Client: The target is a glycosyl hydrolase family 32 N-terminal domain-containing protein from Candidatus Pacearchaeota.

Target sequence: MWVSNAGQDGFSTQNTDCELYISEDGVKWKRKAKLNFDKDFLVWHLEVREKNNKYFMLFSGRRKMGENGLSLYCAKSKDGINWEINEETLIQNSEIFPLIYKPSFIFHEGKIKIWYSTMSNTKEWKNWYTERPLDVFN

Starting minibinder: MRRRDDPRTLVIDTEAAESSPFRLRPRLRVVKEGGRVTMRLVVEREGEGSDEELREDLRAMLRSLEFPIYFFLFN

Predicted structure:
């Protein structure tokens, strides 16, 4: 289980600790590793999927410098601990939907199927579905 | 012109961000009333797909709703 921990700062946090936890029984969890990212990003809500002994992440986040709001990004890893971020947005936020949260995805026939939530600039929640080719991780 | 927001009620509709050949269309309603929380999820299935694809889609869709629900209940 890969997680992002915002701590007590909640929505105002400038940093998150991303960690890998393992469990044999699904009840007791041990921290296995702190995740390393190759670029200076705030990595907030994340989801990791495994395919062909490789790891793929979608995350809600931003560059720590020069970016506002939250967009969706993707990353890849060979070991699930050391991550390479694609610095191009997978799904770009907007003035109407400046906050993109909680991505979820599955692999299907050479693409990924993506669900995500947004909070609008008027604080209304909406859920979205879209698809992207699998090569967005390259 | 006015959308009426009831602070005791959360409603989430789902849209395709782009054209899509297949999707689930959830509508979630959460009501806080007198210390009780009632949740109703109606999911309309559009298009064709196997039962396994439906289960995978449903799991992914539900995971995307977790944070809006948490935010509403605890904020």
């Amino acid at each position: 289980m890969w997680v992002s921990n915002a701590g007590q700062d909640g929505f105002s946090t400038q940093n998150t600790d991303c960690e890998l936890y393992i469990s044999e029984d699904g009840v007791k969890w041990k921290r296995k590793a702190k995740l390393n990212f190759d670029k200076d990003f705030l990595v907030w809500h994340l989801e990791v999927r495994e395919k062909n002994n490789k790891y793929f992440m979608l995350f809600s986040g931003r560059r720590k410098m020069g970016e506002n709001g939250l967009s969706l990004y993707c990353a890849k890893s060979k070991d699930g601990i050391n991550w390479e971020i694609n610095e191009e947005t997978l799904i770009q936020n907007s003035e109407i939907f400046p906050l993109i949260y909680k991505p979820s995805f599955i692999f299907h026939e050479g693409k990924i199927k993506i669900w995500y939530s947004t909070m609008s600039n008027t604080k209304e929640w909406k859920n979205w579905y879209t698809e992207r080719p699998l090569d967005v991780f390259n | 012109m006015r959308r009426r927001d009831d602070p005791r009620t959360l409603v989430i509709d789902t849209e395709a961000a782009e054209s899509s050949p297949f999707r689930l269309r959830p509508r979630l309603r959460v009501v806080k009333e007198g210390g009780r929380v009632t949740m109703r999820l109606v999911v309309e299935r559009e298009g064709e797909g196997s039962d396994e694809e439906l289960r995978e889609d449903l799991r992914a869709m539900l995971r995307s709703l977790e944070f809006p629900i948490y935010f509403f209940l605890f904020n």

Consultant: Every structure and effect on binding here is a computer prediction, not a measurement.

Client: What do the binder replacements Glu18Ala and Arg23Glu do?

Consultant: The design ranks worse, so the start remains the incumbent. In the binder's loop, alanine cannot keep Glu18's hydrogen bond to target Thr130 or salt bridge to Arg132. Position 23 also leaves target Tyr129, so either loss could matter.

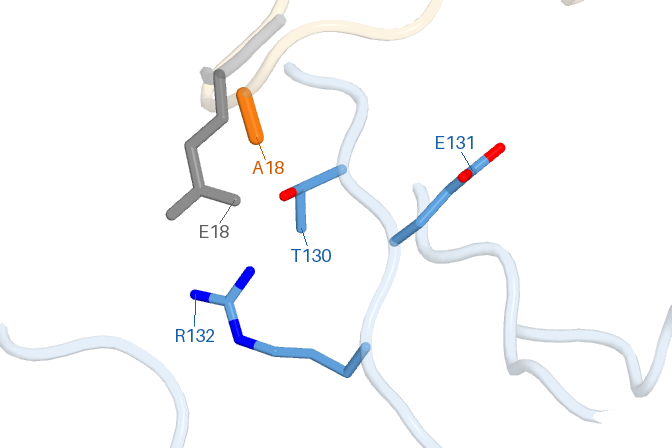
Glu18Ala near target Thr130 and Arg132, with the old side chain gray, the new one orange and target residues blue. Each close-up shows one of several predicted models, with close polar atoms joined by dashes; the description keeps to bonds found in a majority of the models.

Client: And Ala60Leu with Glu66Gln, in the helix?

Consultant: That is a poorer predicted binder, and is dropped. Ala60 rests against target Trp115, and leucine reaches further, to Ser104, Phe105 and Ile106. Glu66 only grazed target Lys102. The added contacts don't explain the decline, though crowding is possible.

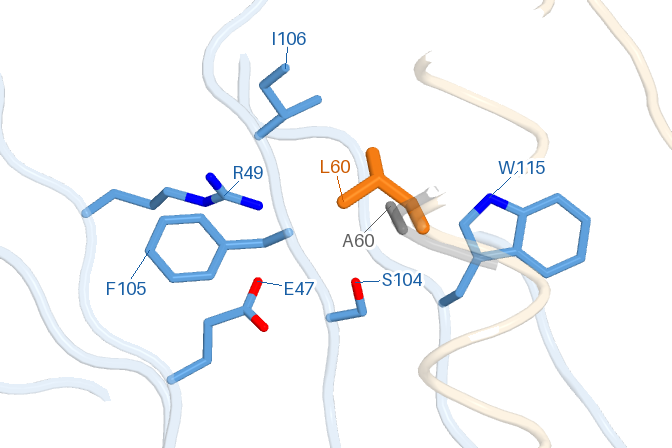
Ala60Leu among target Ser104, Phe105, Ile106 and Trp115.

Client: What about Glu18Asp and Arg63Ser?

Consultant: This ranks better and becomes the incumbent. The shorter Asp18 still holds target Thr130 and Arg132. In the helix, Ser63 gives up a salt bridge to target Glu47, but replaces a like-charge encounter with Lys102 by a hydrogen bond. Neither replacement can be credited alone.

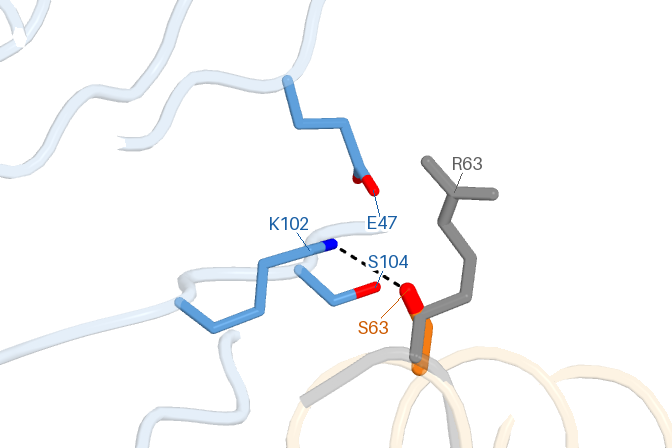
Arg63Ser with target Glu47, Lys102 and Ser104.

Client: How do Glu15Leu and Leu65Ile fare?

Consultant: Worse than the incumbent, which stays. Leu15 keeps the binder strand's backbone hydrogen bonds to target Asn127 and Tyr129, but loses the salt bridge and packing with Lys126, a plausible cost. Ile65 touches target Asn127 as leucine did.

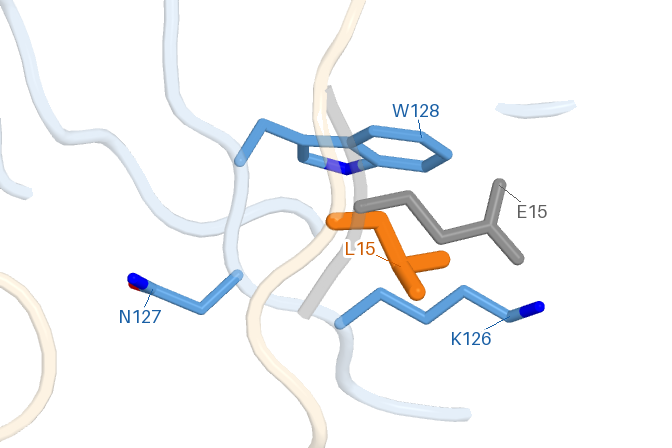
Glu15Leu beside target Lys126, Asn127 and Trp128.

Client: Phe22Met and Phe71His?

Consultant: They give a better predicted binder, and both carry forward. Met22 in the loop keeps target Tyr129 but leaves Trp115. His71 in the helix stays against target Trp125 and exchanges Met119 for Phe11. A smaller, more polar ring may suit that aromatic patch, but the step doesn't isolate it.

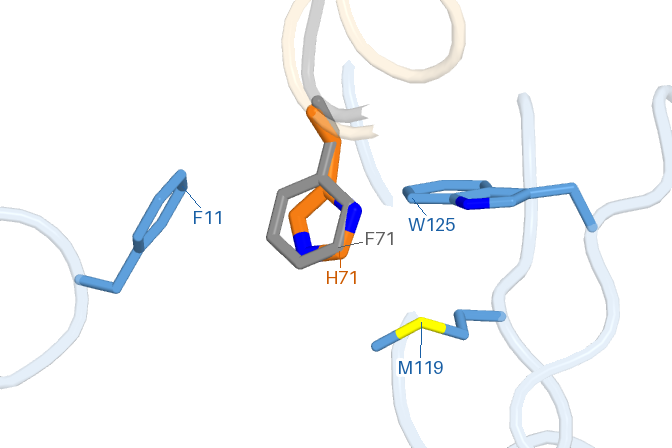
Phe71His with target Phe11, Met119 and Trp125.

Client: What happens with Leu10Tyr and Leu65Ile?

Consultant: The pair ranks worse and is set aside. Tyr10 only brushes target Trp125, where leucine packed, and binder Ile12 loses Trp125 and Lys126. Ile65 retains target Asn127, but it has now appeared in two poorer designs, so its branched shape, less suited to a helix, is also suspect.

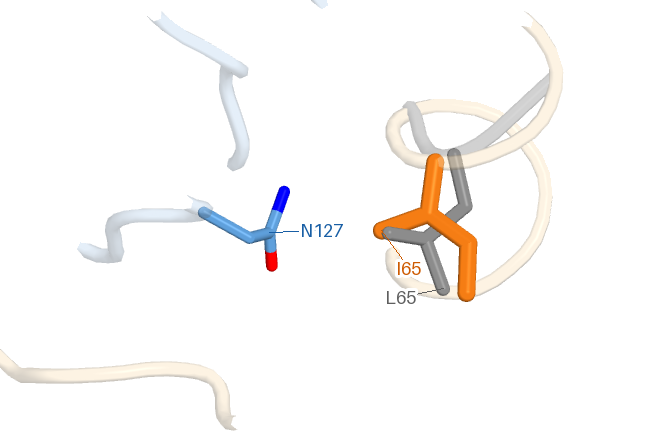
Leu65Ile beside target Asn127.

Client: And Ala17Val with Arg59Tyr?

Consultant: The ranking is about the same, so the incumbent stands. Val17 keeps target Trp128 and Tyr129 and adds Thr130, while binder Asp18 loses its bonds to Thr130 and Arg132, perhaps an even trade. Position 59 has no stable target contact either way.

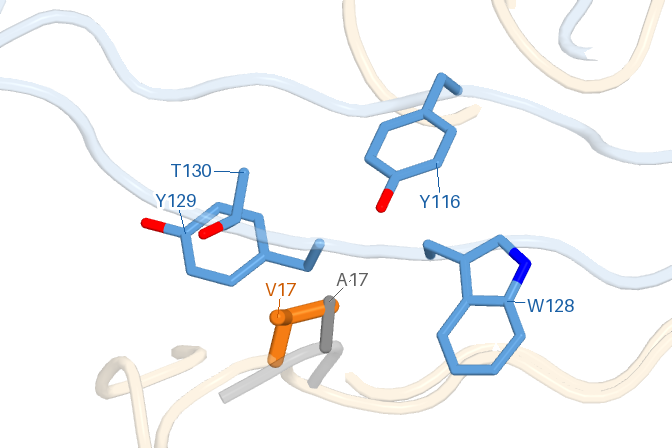
Ala17Val near target Trp128, Tyr129 and Thr130.

Client: What of Arg23Leu and Ser63Arg?

Consultant: This ranks better and takes over as incumbent. Leu23 removes a positive charge near target Lys113. The restored Arg63 bridges to target Glu47 and hydrogen-bonds to Ser104, although it sits near the positive Arg49. Designs have improved with both serine and arginine at 63, so relieving repulsion at 23 may be what counts.

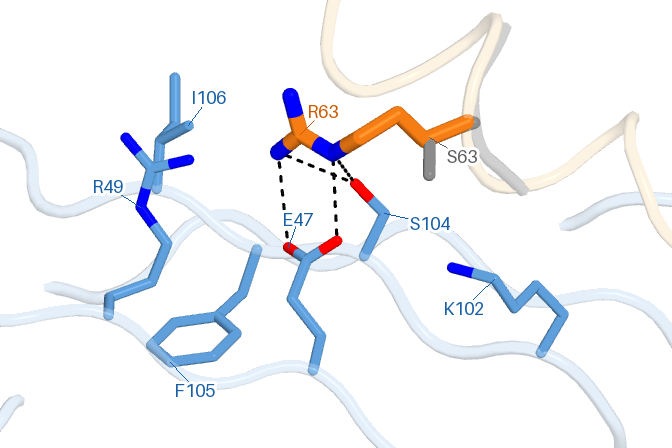
Ser63Arg with target Glu47, Arg49, Lys102 and Ser104.

Client: Ile12Val and Ala16Pro, in the strand?

Consultant: They rank level with the incumbent and aren't kept. The shorter Val12 loses target Trp125 but retains Lys126 and Asn127. Position 16 only skims target Trp128 and Tyr129, and proline leaves the neighbouring backbone bonds intact.

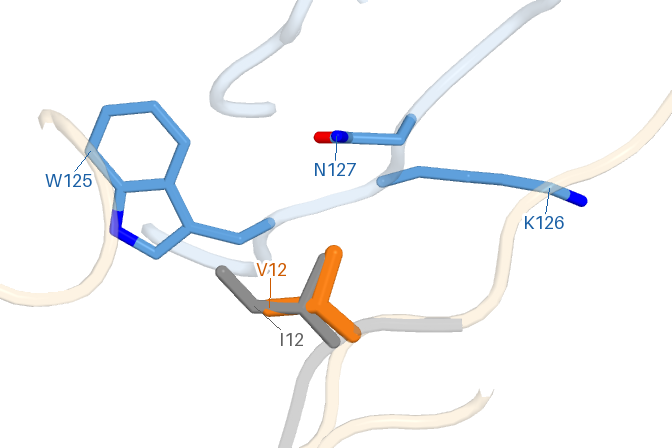
Ile12Val beside target Trp125, Lys126 and Asn127.

Client: How about Ala17Leu and Pro21Glu?

Consultant: Predicted binding hardly moves, and the incumbent stays. Leu17 repeats alanine's packing on target Trp128 and backbone bond to Tyr129, so the extra bulk seems to add little. Position 21 remains at the fringe of target Tyr129 and Glu131.

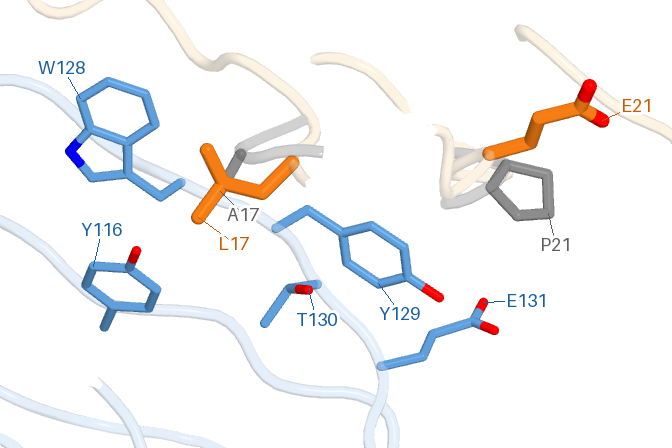
Ala17Leu and Pro21Glu near target Trp128, Tyr129 and Glu131.

Client: And Asp13Gln with Glu66Gln?

Consultant: They rank about equally with the incumbent and are left out. Position 13 binds target Asn127 through its backbone, which glutamine does too. Gln66 just grazes target Lys102. Its tolerance here suggests that Ala60Leu caused the earlier decline, though the background differs.

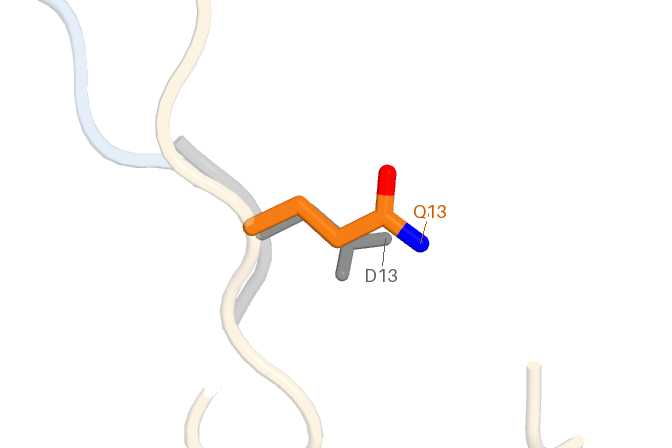
Asp13Gln, with no target residue close enough to draw.

Client: What do Glu15Asp and Met22Gly do?

Consultant: They make a poorer predicted binder and are discarded. Asp15 preserves glutamate's contacts, including the salt bridge to target Lys126. Gly22 has no side chain to lay against target Tyr129, and binder Ala17 and Ser20 lose packing too. A looser loop is a plausible cause.

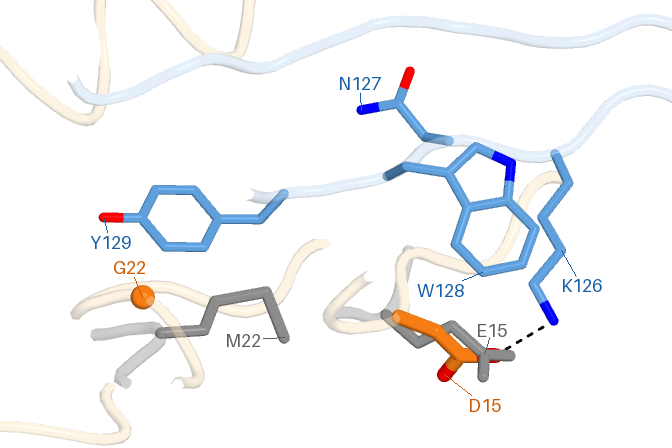
Glu15Asp and Met22Gly with target Lys126, Trp128 and Tyr129.

Client: Glu15Arg and Ala60Lys?

Consultant: The design ranks far worse and is dropped. No reliable bound arrangement emerges, so I can only infer from the old contacts. Arg15 would put a positive charge beside target Lys126, and Lys60 a long, charged side chain where alanine met target Trp115.

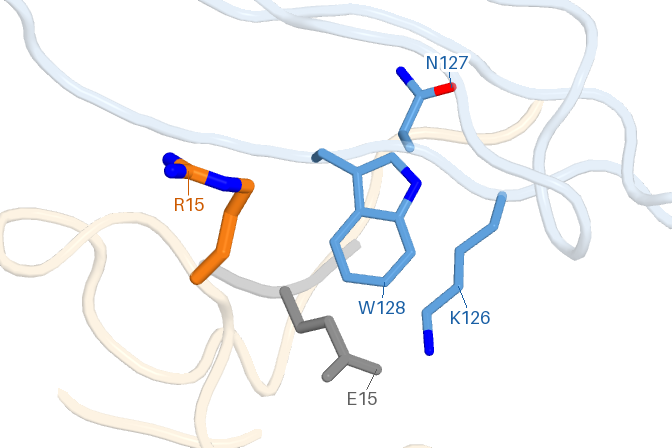
Glu15Arg laid onto the earlier design's pose, beside target Lys126, Asn127 and Trp128.

Client: What about Glu56Leu and Tyr70Arg?

Consultant: There is no real change in rank, so the incumbent holds. Either residue at 56 only brushes target Ile106. Arg70 gives up tyrosine's packing on target Phe11, suggesting that this helix contact is dispensable.

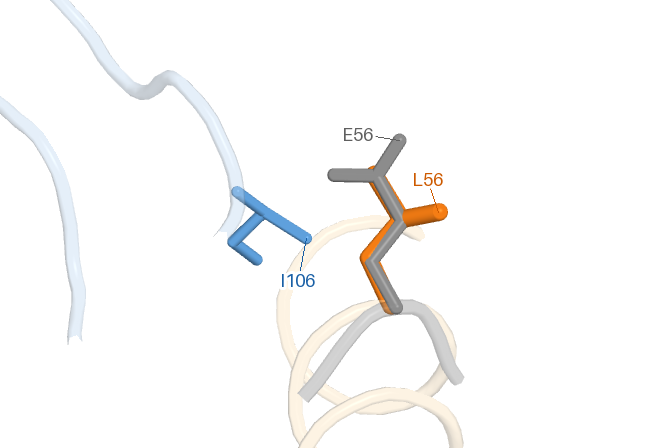
Glu56Leu near target Ile106.

Client: And Leu10Trp with Asn75Leu?

Consultant: It is a comparable predicted binder, and isn't adopted. Trp10 loses target Trp125, while binder Phe72 picks it up, possibly compensating. At the chain's end, Leu75 lies against target Phe11 just as asparagine did.

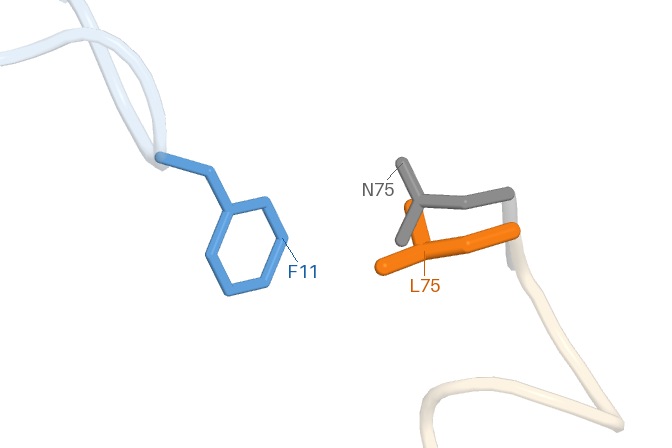
Asn75Leu beside target Phe11.

Client: How do Glu66Asp and Pro68Gly compare?

Consultant: They come out about even, leaving the incumbent in place. Asp66 gains a salt bridge to target Lys102, while Gly68 loses the proline ring's packing on target Ser117 and Trp125. The effects may cancel.

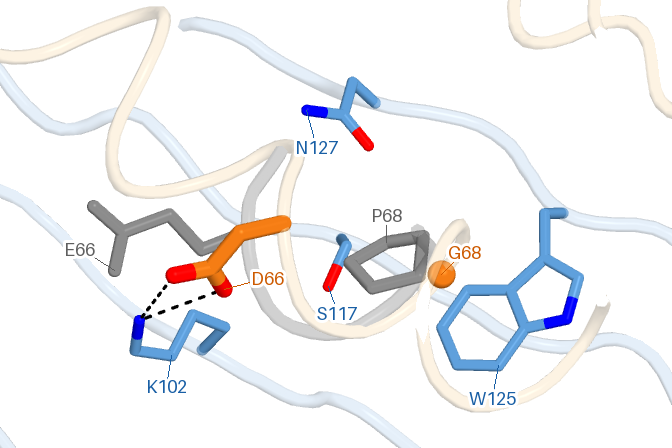
Pro68Gly and Glu66Asp with target Lys102, Ser117 and Trp125.

Client: Ile12Val and Asp18Glu?

Consultant: The rank is essentially unchanged, and neither is kept. Val12 retains target Trp125, Lys126 and Asn127 this time, and Glu18 holds Thr130 and Arg132 as aspartate did. Side-chain length seems to matter little at either position.

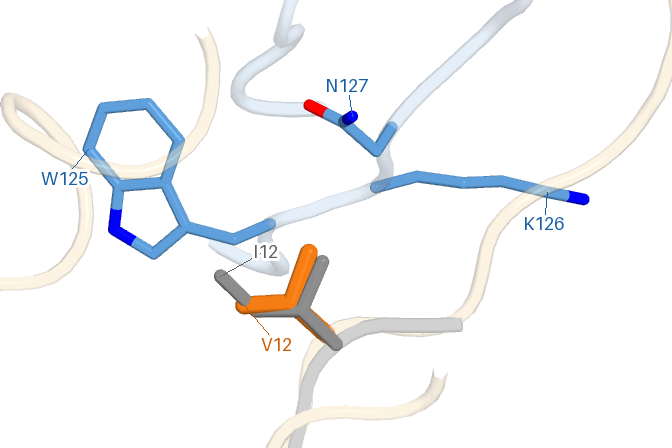
Ile12Val against target Trp125, Lys126 and Asn127.

Client: Which design is best overall?

Consultant: The incumbent carrying Glu18Asp, Phe22Met, Arg23Leu and Phe71His, with Arg63 restored. It ranks far better than the start, and its predicted interface is confident.

Final sequence: MRRRDDPRTLVIDTEAADSSPMLLRPRLRVVKEGGRVTMRLVVEREGEGSDEELREDLRAMLRSLEFPIYHFLFN

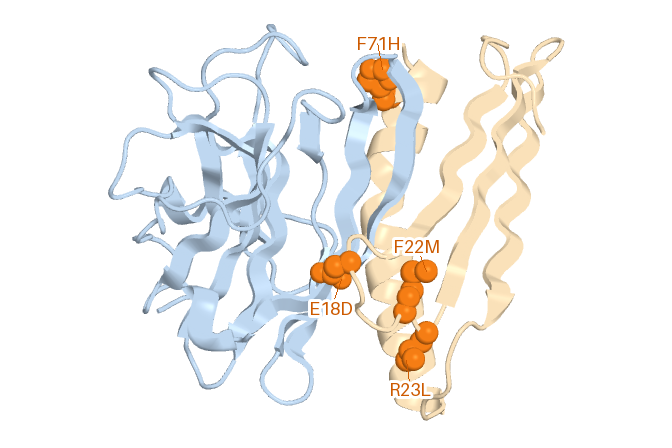
The final complex, target pale blue and binder pale orange, with side chains that differ from the start as orange spheres.

Client: So what does this target want from a binder?

Consultant: The predictions favor a strand and loop whose backbone, at binder positions 13, 15 and 17, pairs with target Asn127 and Tyr129. They favor acidic side chains at 15 and 18, facing target Lys126 and Arg132, isoleucine or valine at 12, a hydrophobic residue at 22 against target Tyr129, and an uncharged one at 23.

In the binder's helix, they favor a small Ala60 against target Trp115, arginine or serine at 63, leucine at 65, and His71 by target Phe11 and Trp125. Binder Asp57 bridges to target Lys113, Met61 and Ser64 meet Trp115, and Phe67 sits among Phe11, His45, Tyr101, Lys102 and Trp125, though these binder residues are never varied.

Replacements always come in pairs, so the cautions are inferences: avoid removing the acid at 15 or 18, glycine at 22 and bulk at 60, and above all positive charges at 15 and 60 together.